User: The target is a MutT-like protein from Sporomusaceae.

Target sequence: MHHNVSAGLLLYRLNTGRLELLLAHPGGPYFENKDDRYWGIPKGHLEIGETIVEGAVREFIEETGINPDLTYSIYLGSAPGKYKRILHIWAFEGNWDVSKPVQSNAFPLEWPPQSGQVRLFPEIDKIDFFSIAEANRKIEREQLVFINRLEKRLLGSNYQNQLELLPKIAHG

Starting binder: MNEKSEEAIEMLEKVREDGDDDEEIIEMLEKLIEENDDVDEEAKTMLKNLKQFHESGSSRGVYKLMEELIEMLKEAFER

The predicted pose of the binder on its target:
Amino acid sequence: MHHNVSAGLLLYRLNTGRLELLLAHPGGPYFENKDDRYWGIPKGHLEIGETIVEGAVREFIEETGINPDLTYSIYLGSAPGKYKRILHIWAFEGNWDVSKPVQSNAFPLEWPPQSGQVRLFPEIDKIDFFSIAEANRKIEREQLVFINRLEKRLLGSNYQNQLELLPKIAHG
Amino acid sequence: MNEKSEEAIEMLEKVREDGDDDEEIIEMLEKLIEENDDVDEEAKTMLKNLKQFHESGSSRGVYKLMEELIEMLKEAFER
Repeated sequence: MHHNVSAGLLLYRLNTGRLELLLAHPGGPYFENKDDRYWGIPKGHLEIGETIVEGAVREFIEETGINPDLTYSIYLGSAPGKYKRILHIWAFEGNWDVSKPVQSNAFPLEWPPQSGQVRLFPEIDKIDFFSIAEANRKIEREQLVFINRLEKRLLGSNYQNQLELLPKIAHG
Repeated sequence: MNEKSEEAIEMLEKVREDGDDDEEIIEMLEKLIEENDDVDEEAKTMLKNLKQFHESGSSRGVYKLMEELIEMLKEAFER
């Protein structure tokens, strides 16, 4: 049973050695003035018959309009969320022009309150790239662990490369 | 902060950990708001929209509003 399982993709880029992460901002009038701690990794619930990674890909495309390339993706594991939910995240390297309009699914909301008017709002109204420091401020608290895991995976690779380089320098 | 406020905050945290029935959670939040007349009008409005989200079947909007309402209530009880 997968009704409490969610999955998502963390798009990152390395520009001149700087790690930046793509986060998404929730749409709708209740969130238009909310910023720090309100951004998140694009994610959603699994549908029946999907593998967890298939669900992550589908949700990412639906929420962002970006086609991911998972050829060298990094599985960042799972983390518990509120309301008995479990979130699984893969990271992949890529890039995107965030000046493009977000293509996101819409939801209905009676707005203004008690007006009887039902309006459609996008589920995600902005996406943007953030430095690690900014992402740690912007992201909702339950997802902070995935930033940390990605950093460790990528810094581990860089550290290993630095160790291999040191013996050559010492002999030269 | 008094004993009643501490119990309300504990109830709100229990909902986050144990709650898996949206209607029960919404009813509990409504009860807390009704029992505390000094709760912000924004919280009362947000509850109304949360109920409308739930009736429309939008699960993503429900949990985001639920979380925001819970935090707003916790802040009110901590004063």

Expert: All structures and binding outcomes here are computed, and none has been tested by experiment.

User: What do the binder replacements F53->P and E67->D do?

Expert: The candidate ranks better than the start, so both carry forward. In helix 3, proline gives up the phenylalanine's contact with target F107 and L109. In helix 4, the shorter D67 keeps the salt bridge to target K82 but drops the hydrogen bond to Y83. These losses don't explain the gain, and neither replacement can be credited alone.

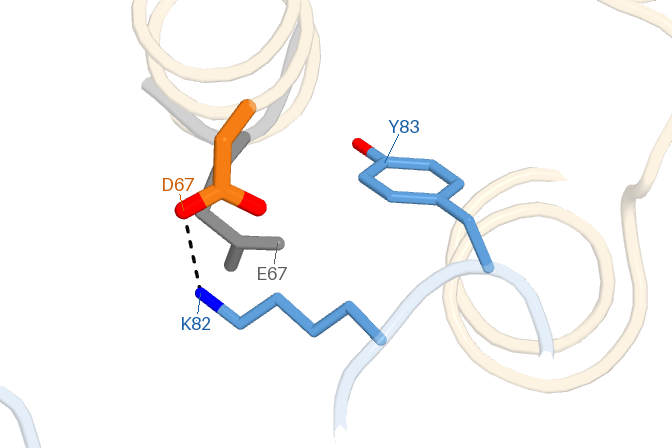
E67->D beside target K82 and Y83, with the old side chain gray, the new one orange and target residues blue. Dashes in these pictures mark polar contacts in a single prediction; some don't hold up in repeat predictions, and the text doesn't count them.

User: How about E17->D with E41->R?

Expert: Predicted affinity is essentially unchanged, and neither is kept. D17 in helix 1 gains a backbone hydrogen bond with target K84, which E17 only grazes, while R41 in helix 3 loses the glutamate's hydrogen bond to target Q114. The effects may cancel, or both may be minor.

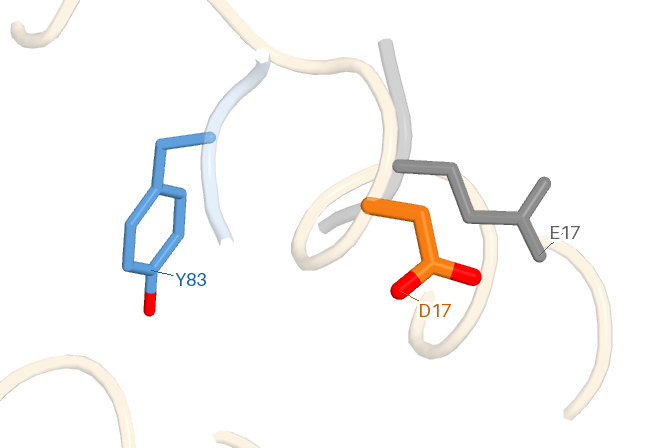
E17->D near target Y83.

User: And R60->M together with K64->W?

Expert: This pair is predicted to impair binding and is dropped. In helix 4, R60 forms a salt bridge with target E63, and K64 with target E140. Methionine instead lies against target A24, G40 and I124, and tryptophan against F31, Y38 and K82. The added nonpolar contact apparently cannot make up for the lost charge pairs.

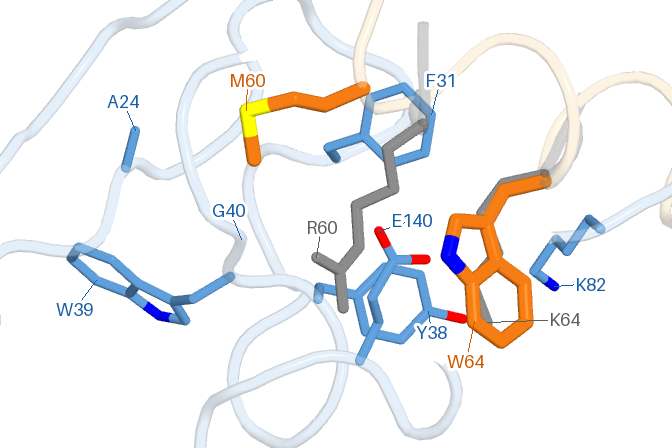
R60->M and K64->W, with the old binder laid onto the new pose, among target A24, F31, Y38, G40, K82 and E140.

User: What happens with K48->V?

Expert: It ranks about level with the best design so far, which stays. This helix 3 position trades a salt bridge with target E110 for contact with Q114, and the binder settles differently. That salt bridge therefore seems dispensable.

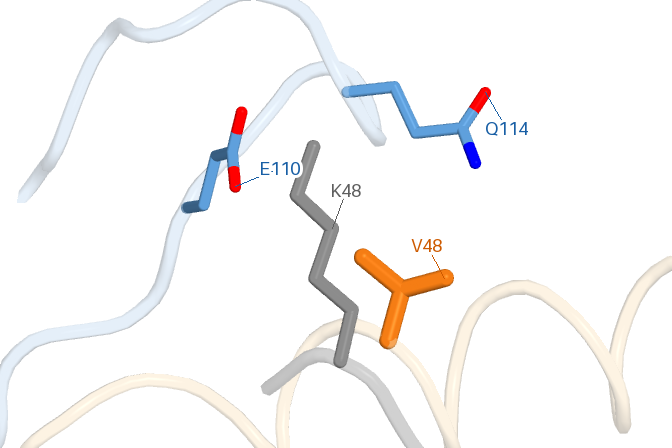
K48->V beside target E110 and Q114.

User: What about K48->Y with N49->H?

Expert: Predicted binding is stronger, making this the best design so far. Y48 swaps the salt bridge to target E110 for a hydrogen bond and also lies along P113 and Q114. H49 retains the asparagine's contact with target L109 and its hydrogen bond to the E110 backbone, adds one to Y30, and reaches W111 and P113. Rings with polar groups plausibly suit this surface because they can both cover it and hydrogen-bond to it, though their separate contributions are unknown.

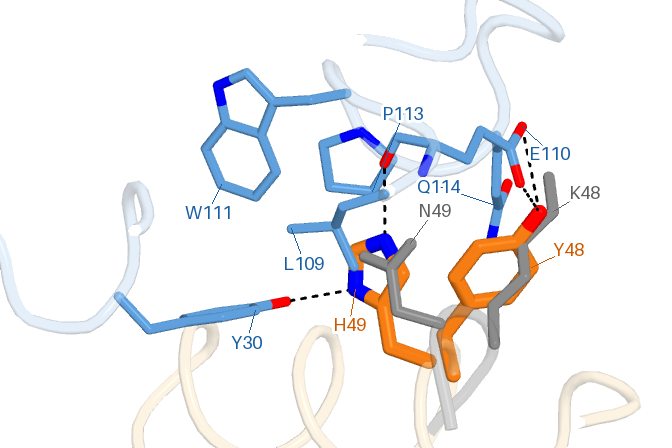
K48->Y and N49->H among target Y30, L109, E110, W111, P113 and Q114.

User: How does G19->A with D67->N fare?

Expert: The candidate ranks worse and is set aside. Loop position 19 only brushes target K84, as either glycine or alanine. N67 still touches target K82 and hydrogen-bonds to Y83, but a neutral amide cannot form the aspartate's salt bridge. That is a likely cost, although alanine could also disturb the loop.

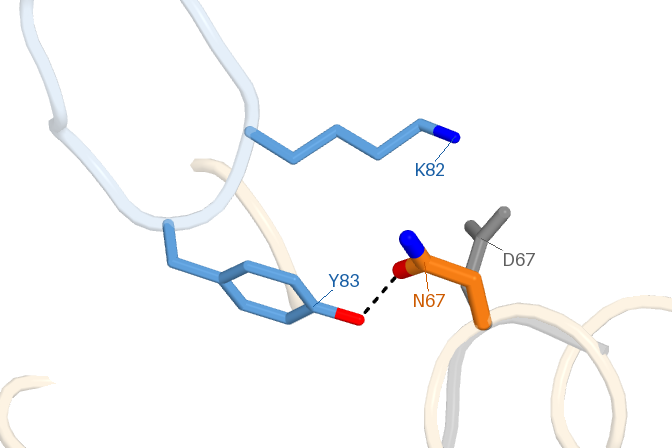
D67->N beside target K82 and Y83.

User: What does E42->F do on its own?

Expert: Predicted affinity is far lower, so E42 stays. The glutamate, in helix 3, rests against target Y30. With phenylalanine, the binder cannot be placed reliably on the target, leaving no new contacts to interpret. The bulky ring may not fit there, but that is a guess.

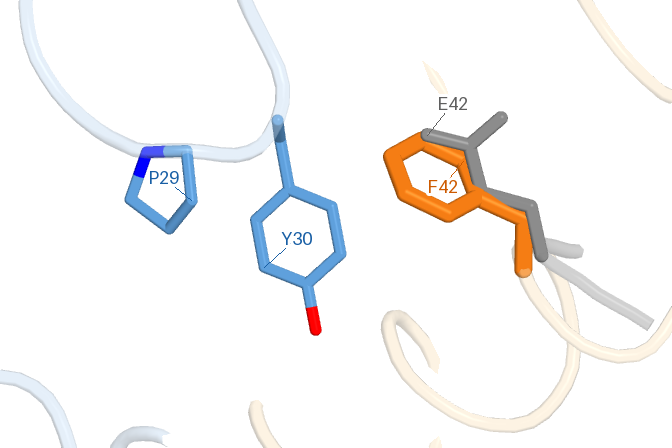
E42->F near target P29 and Y30.

User: And D18->N combined with E68->R?

Expert: These are expected to reduce affinity greatly, and neither is kept. N18 loses the aspartate's faint contact with target K84. In helix 4, R68 preserves contact with target F31 and the hydrogen bond to Y38, but loses the salt bridge to K34. Putting a positive charge near that lysine may be the main problem, though binder D20 also loses its salt bridge to target K84.

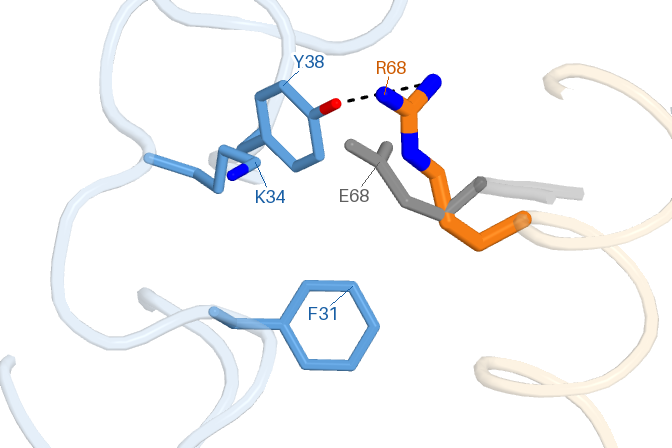
E68->R among target F31, K34 and Y38.

User: What comes of R16->L, H49->S, R60->I and Y63->R together?

Expert: Predicted binding is weaker, and all are discarded. L16 touches target Y83 but loses the arginine's backbone hydrogen bond to it. The small S49 holds on to target Y30 while letting go of L109, E110, W111 and P113. I60 cannot form a salt bridge with target E63. Binder R63 leaves target Y83 and hydrogen-bonds to H45, but sits near the like-charged R85. The binder also moves, so no single cause stands out.

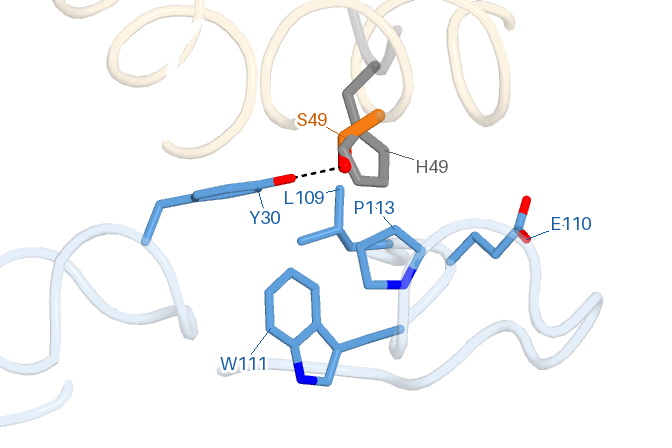
H49->S among target Y30, L109, E110, W111 and P113.

User: How about M66->R with D67->N?

Expert: This ranks below the best design so far and goes no further. R66 in helix 4 leans on target Y83, as methionine does, while N67 again loses the salt bridge to target K82. Both candidates with N67 do worse, which suggests the negative charge matters, though each includes another replacement.

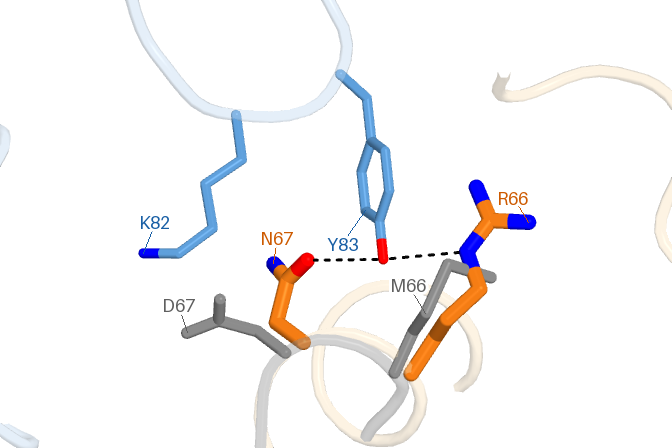
M66->R and D67->N beside target K82 and Y83.

User: What about V15->A and E68->L?

Expert: The pair lowers predicted affinity and is not adopted. A15 in helix 1 loses the valine's marginal contact with target Y83. L68 nestles among target Y30, F31 and Y38, but gives up the salt bridge to K34 and the hydrogen bond to Y38, and the binder repositions. Together with the R68 result, this suggests the site prefers an acid despite its aromatic surroundings.

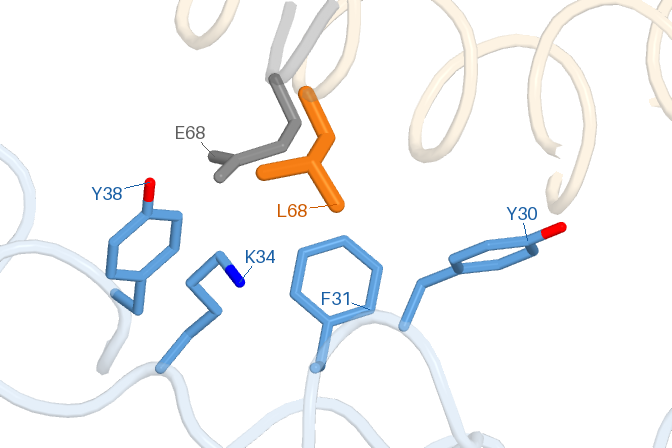
E68->L among target Y30, F31, K34 and Y38.

User: What does R60->K do?

Expert: It is predicted to impair binding, so arginine remains. Lysine keeps the salt bridge to target E63, adds one to E59 and hydrogen-bonds to the K43 backbone, so its own contacts don't explain the result. The binder does shift, and its R16 loses the backbone hydrogen bond with target Y83. Positive charge alone seems insufficient at position 60.

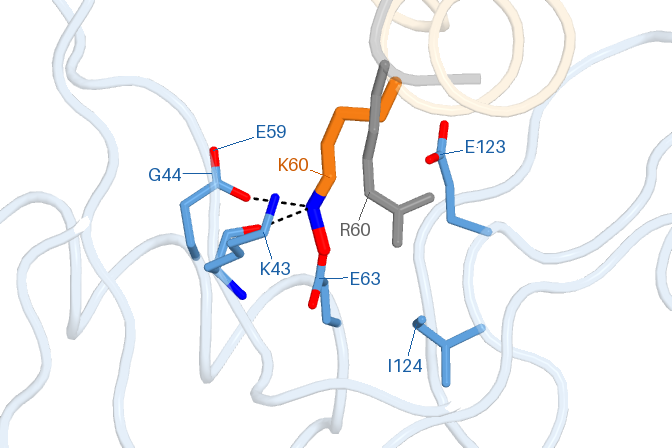
R60->K near target K43, E59, E63 and E123.

User: And G61->Q?

Expert: This is expected to enhance affinity, and it becomes the best design so far. The glycine in helix 4 makes no lasting contact, whereas glutamine reaches target F107 and hydrogen-bonds to E123. Neighboring binder R60 also gains a salt bridge to target E59. Glutamine probably fills unused space, and it may steady the helix too.

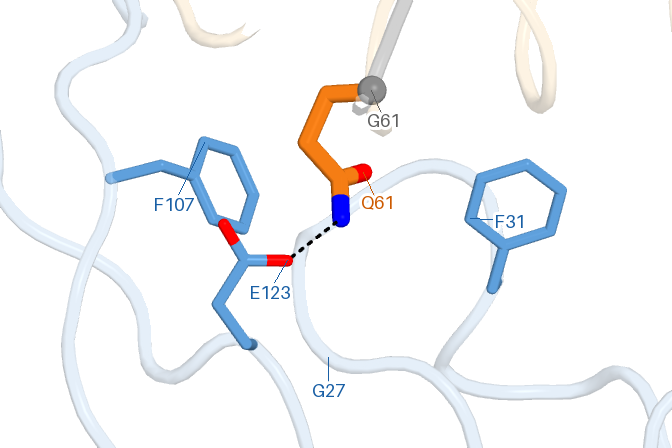
G61->Q near target F31, F107 and E123.

User: How do R16->H, T45->I, H49->I and R60->Q fare together?

Expert: The candidate ranks worse, and none is retained. H16 hydrogen-bonds to target R85 instead of the Y83 backbone. In helix 3, I45 and I49 touch target W111, but both positions lose their hold on Y30 and P113. Q60 hydrogen-bonds to target K43 but forfeits the salt bridges to E59, E63 and E123. The binder's placement changes as well, and any of these losses could contribute.

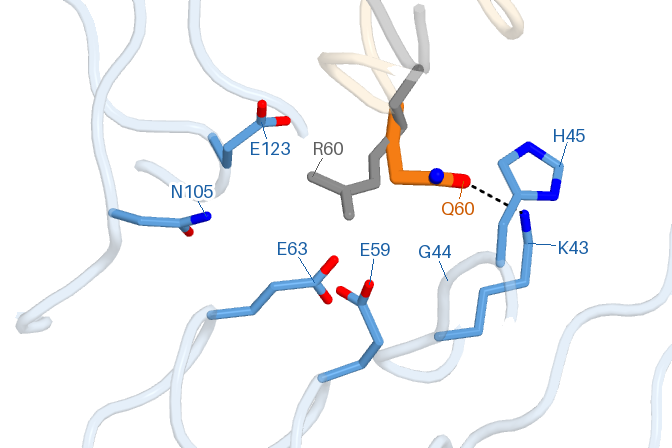
R60->Q near target K43, G44, E59, E63 and E123.

User: What about I33->L, T45->D, P53->F and Y63->F?

Expert: Predicted affinity is higher, and all carry forward. Position 33 in helix 2 stays clear of the target. D45 keeps the threonine's backbone hydrogen bond to target Y30 and its contact with P113. Restoring F53 recovers contact with target F107 and L109, and removes a proline that could strain helix 3. Binder F63 in helix 4 keeps the tyrosine's contacts with target Y83 and R85 and adds H45. Better nonpolar contact is a plausible reason, but the credit cannot be divided.

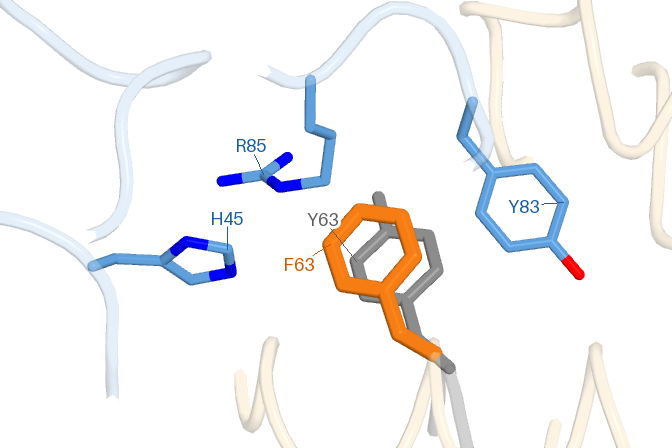
Y63->F among target H45, Y83 and R85.

User: Which design is best overall?

Expert: That candidate, which ranks far better than the start and has a confidently predicted interface. It carries I33->L, T45->D, K48->Y, N49->H, G61->Q, Y63->F and E67->D, with position 53 back to phenylalanine.

Final binder: MNEKSEEAIEMLEKVREDGDDDEEIIEMLEKLLEENDDVDEEAKDMLYHLKQFHESGSSRQVFKLMDELIEMLKEAFER

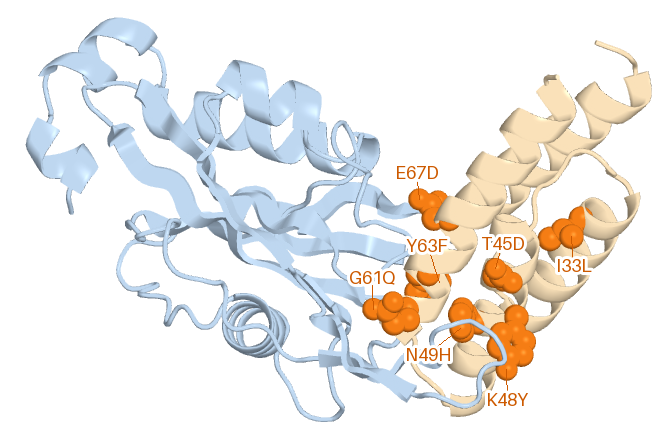
The final complex, with the target pale blue, the binder pale orange and side chains that differ from the start as orange spheres.

User: What does this target want from a binder?

Expert: The predictions favor an interface carried mainly by binder helices 3 and 4, with R16 of helix 1 bonding to target Y83 through its backbone. In helix 3, they favor polar rings, Y48 and H49, against target Y30 and the stretch from L109 to Q114. F53 fits against target F107 and L109, although an improved candidate also does without it.

In helix 4, they favor arginine at 60 facing target E59, E63 and E123, glutamine at 61 reaching F107 and E123, and an aromatic ring at 63 beside Y83 and R85. Acids at binder 67 and 68 complement target K82 and K34.

The predictions argue against phenylalanine at binder 42 and lysine at 60. Less firmly, since those replacements come in combinations, they also disfavor neutral residues at 60 or 67, serine or isoleucine at 49, and leucine or especially arginine at 68.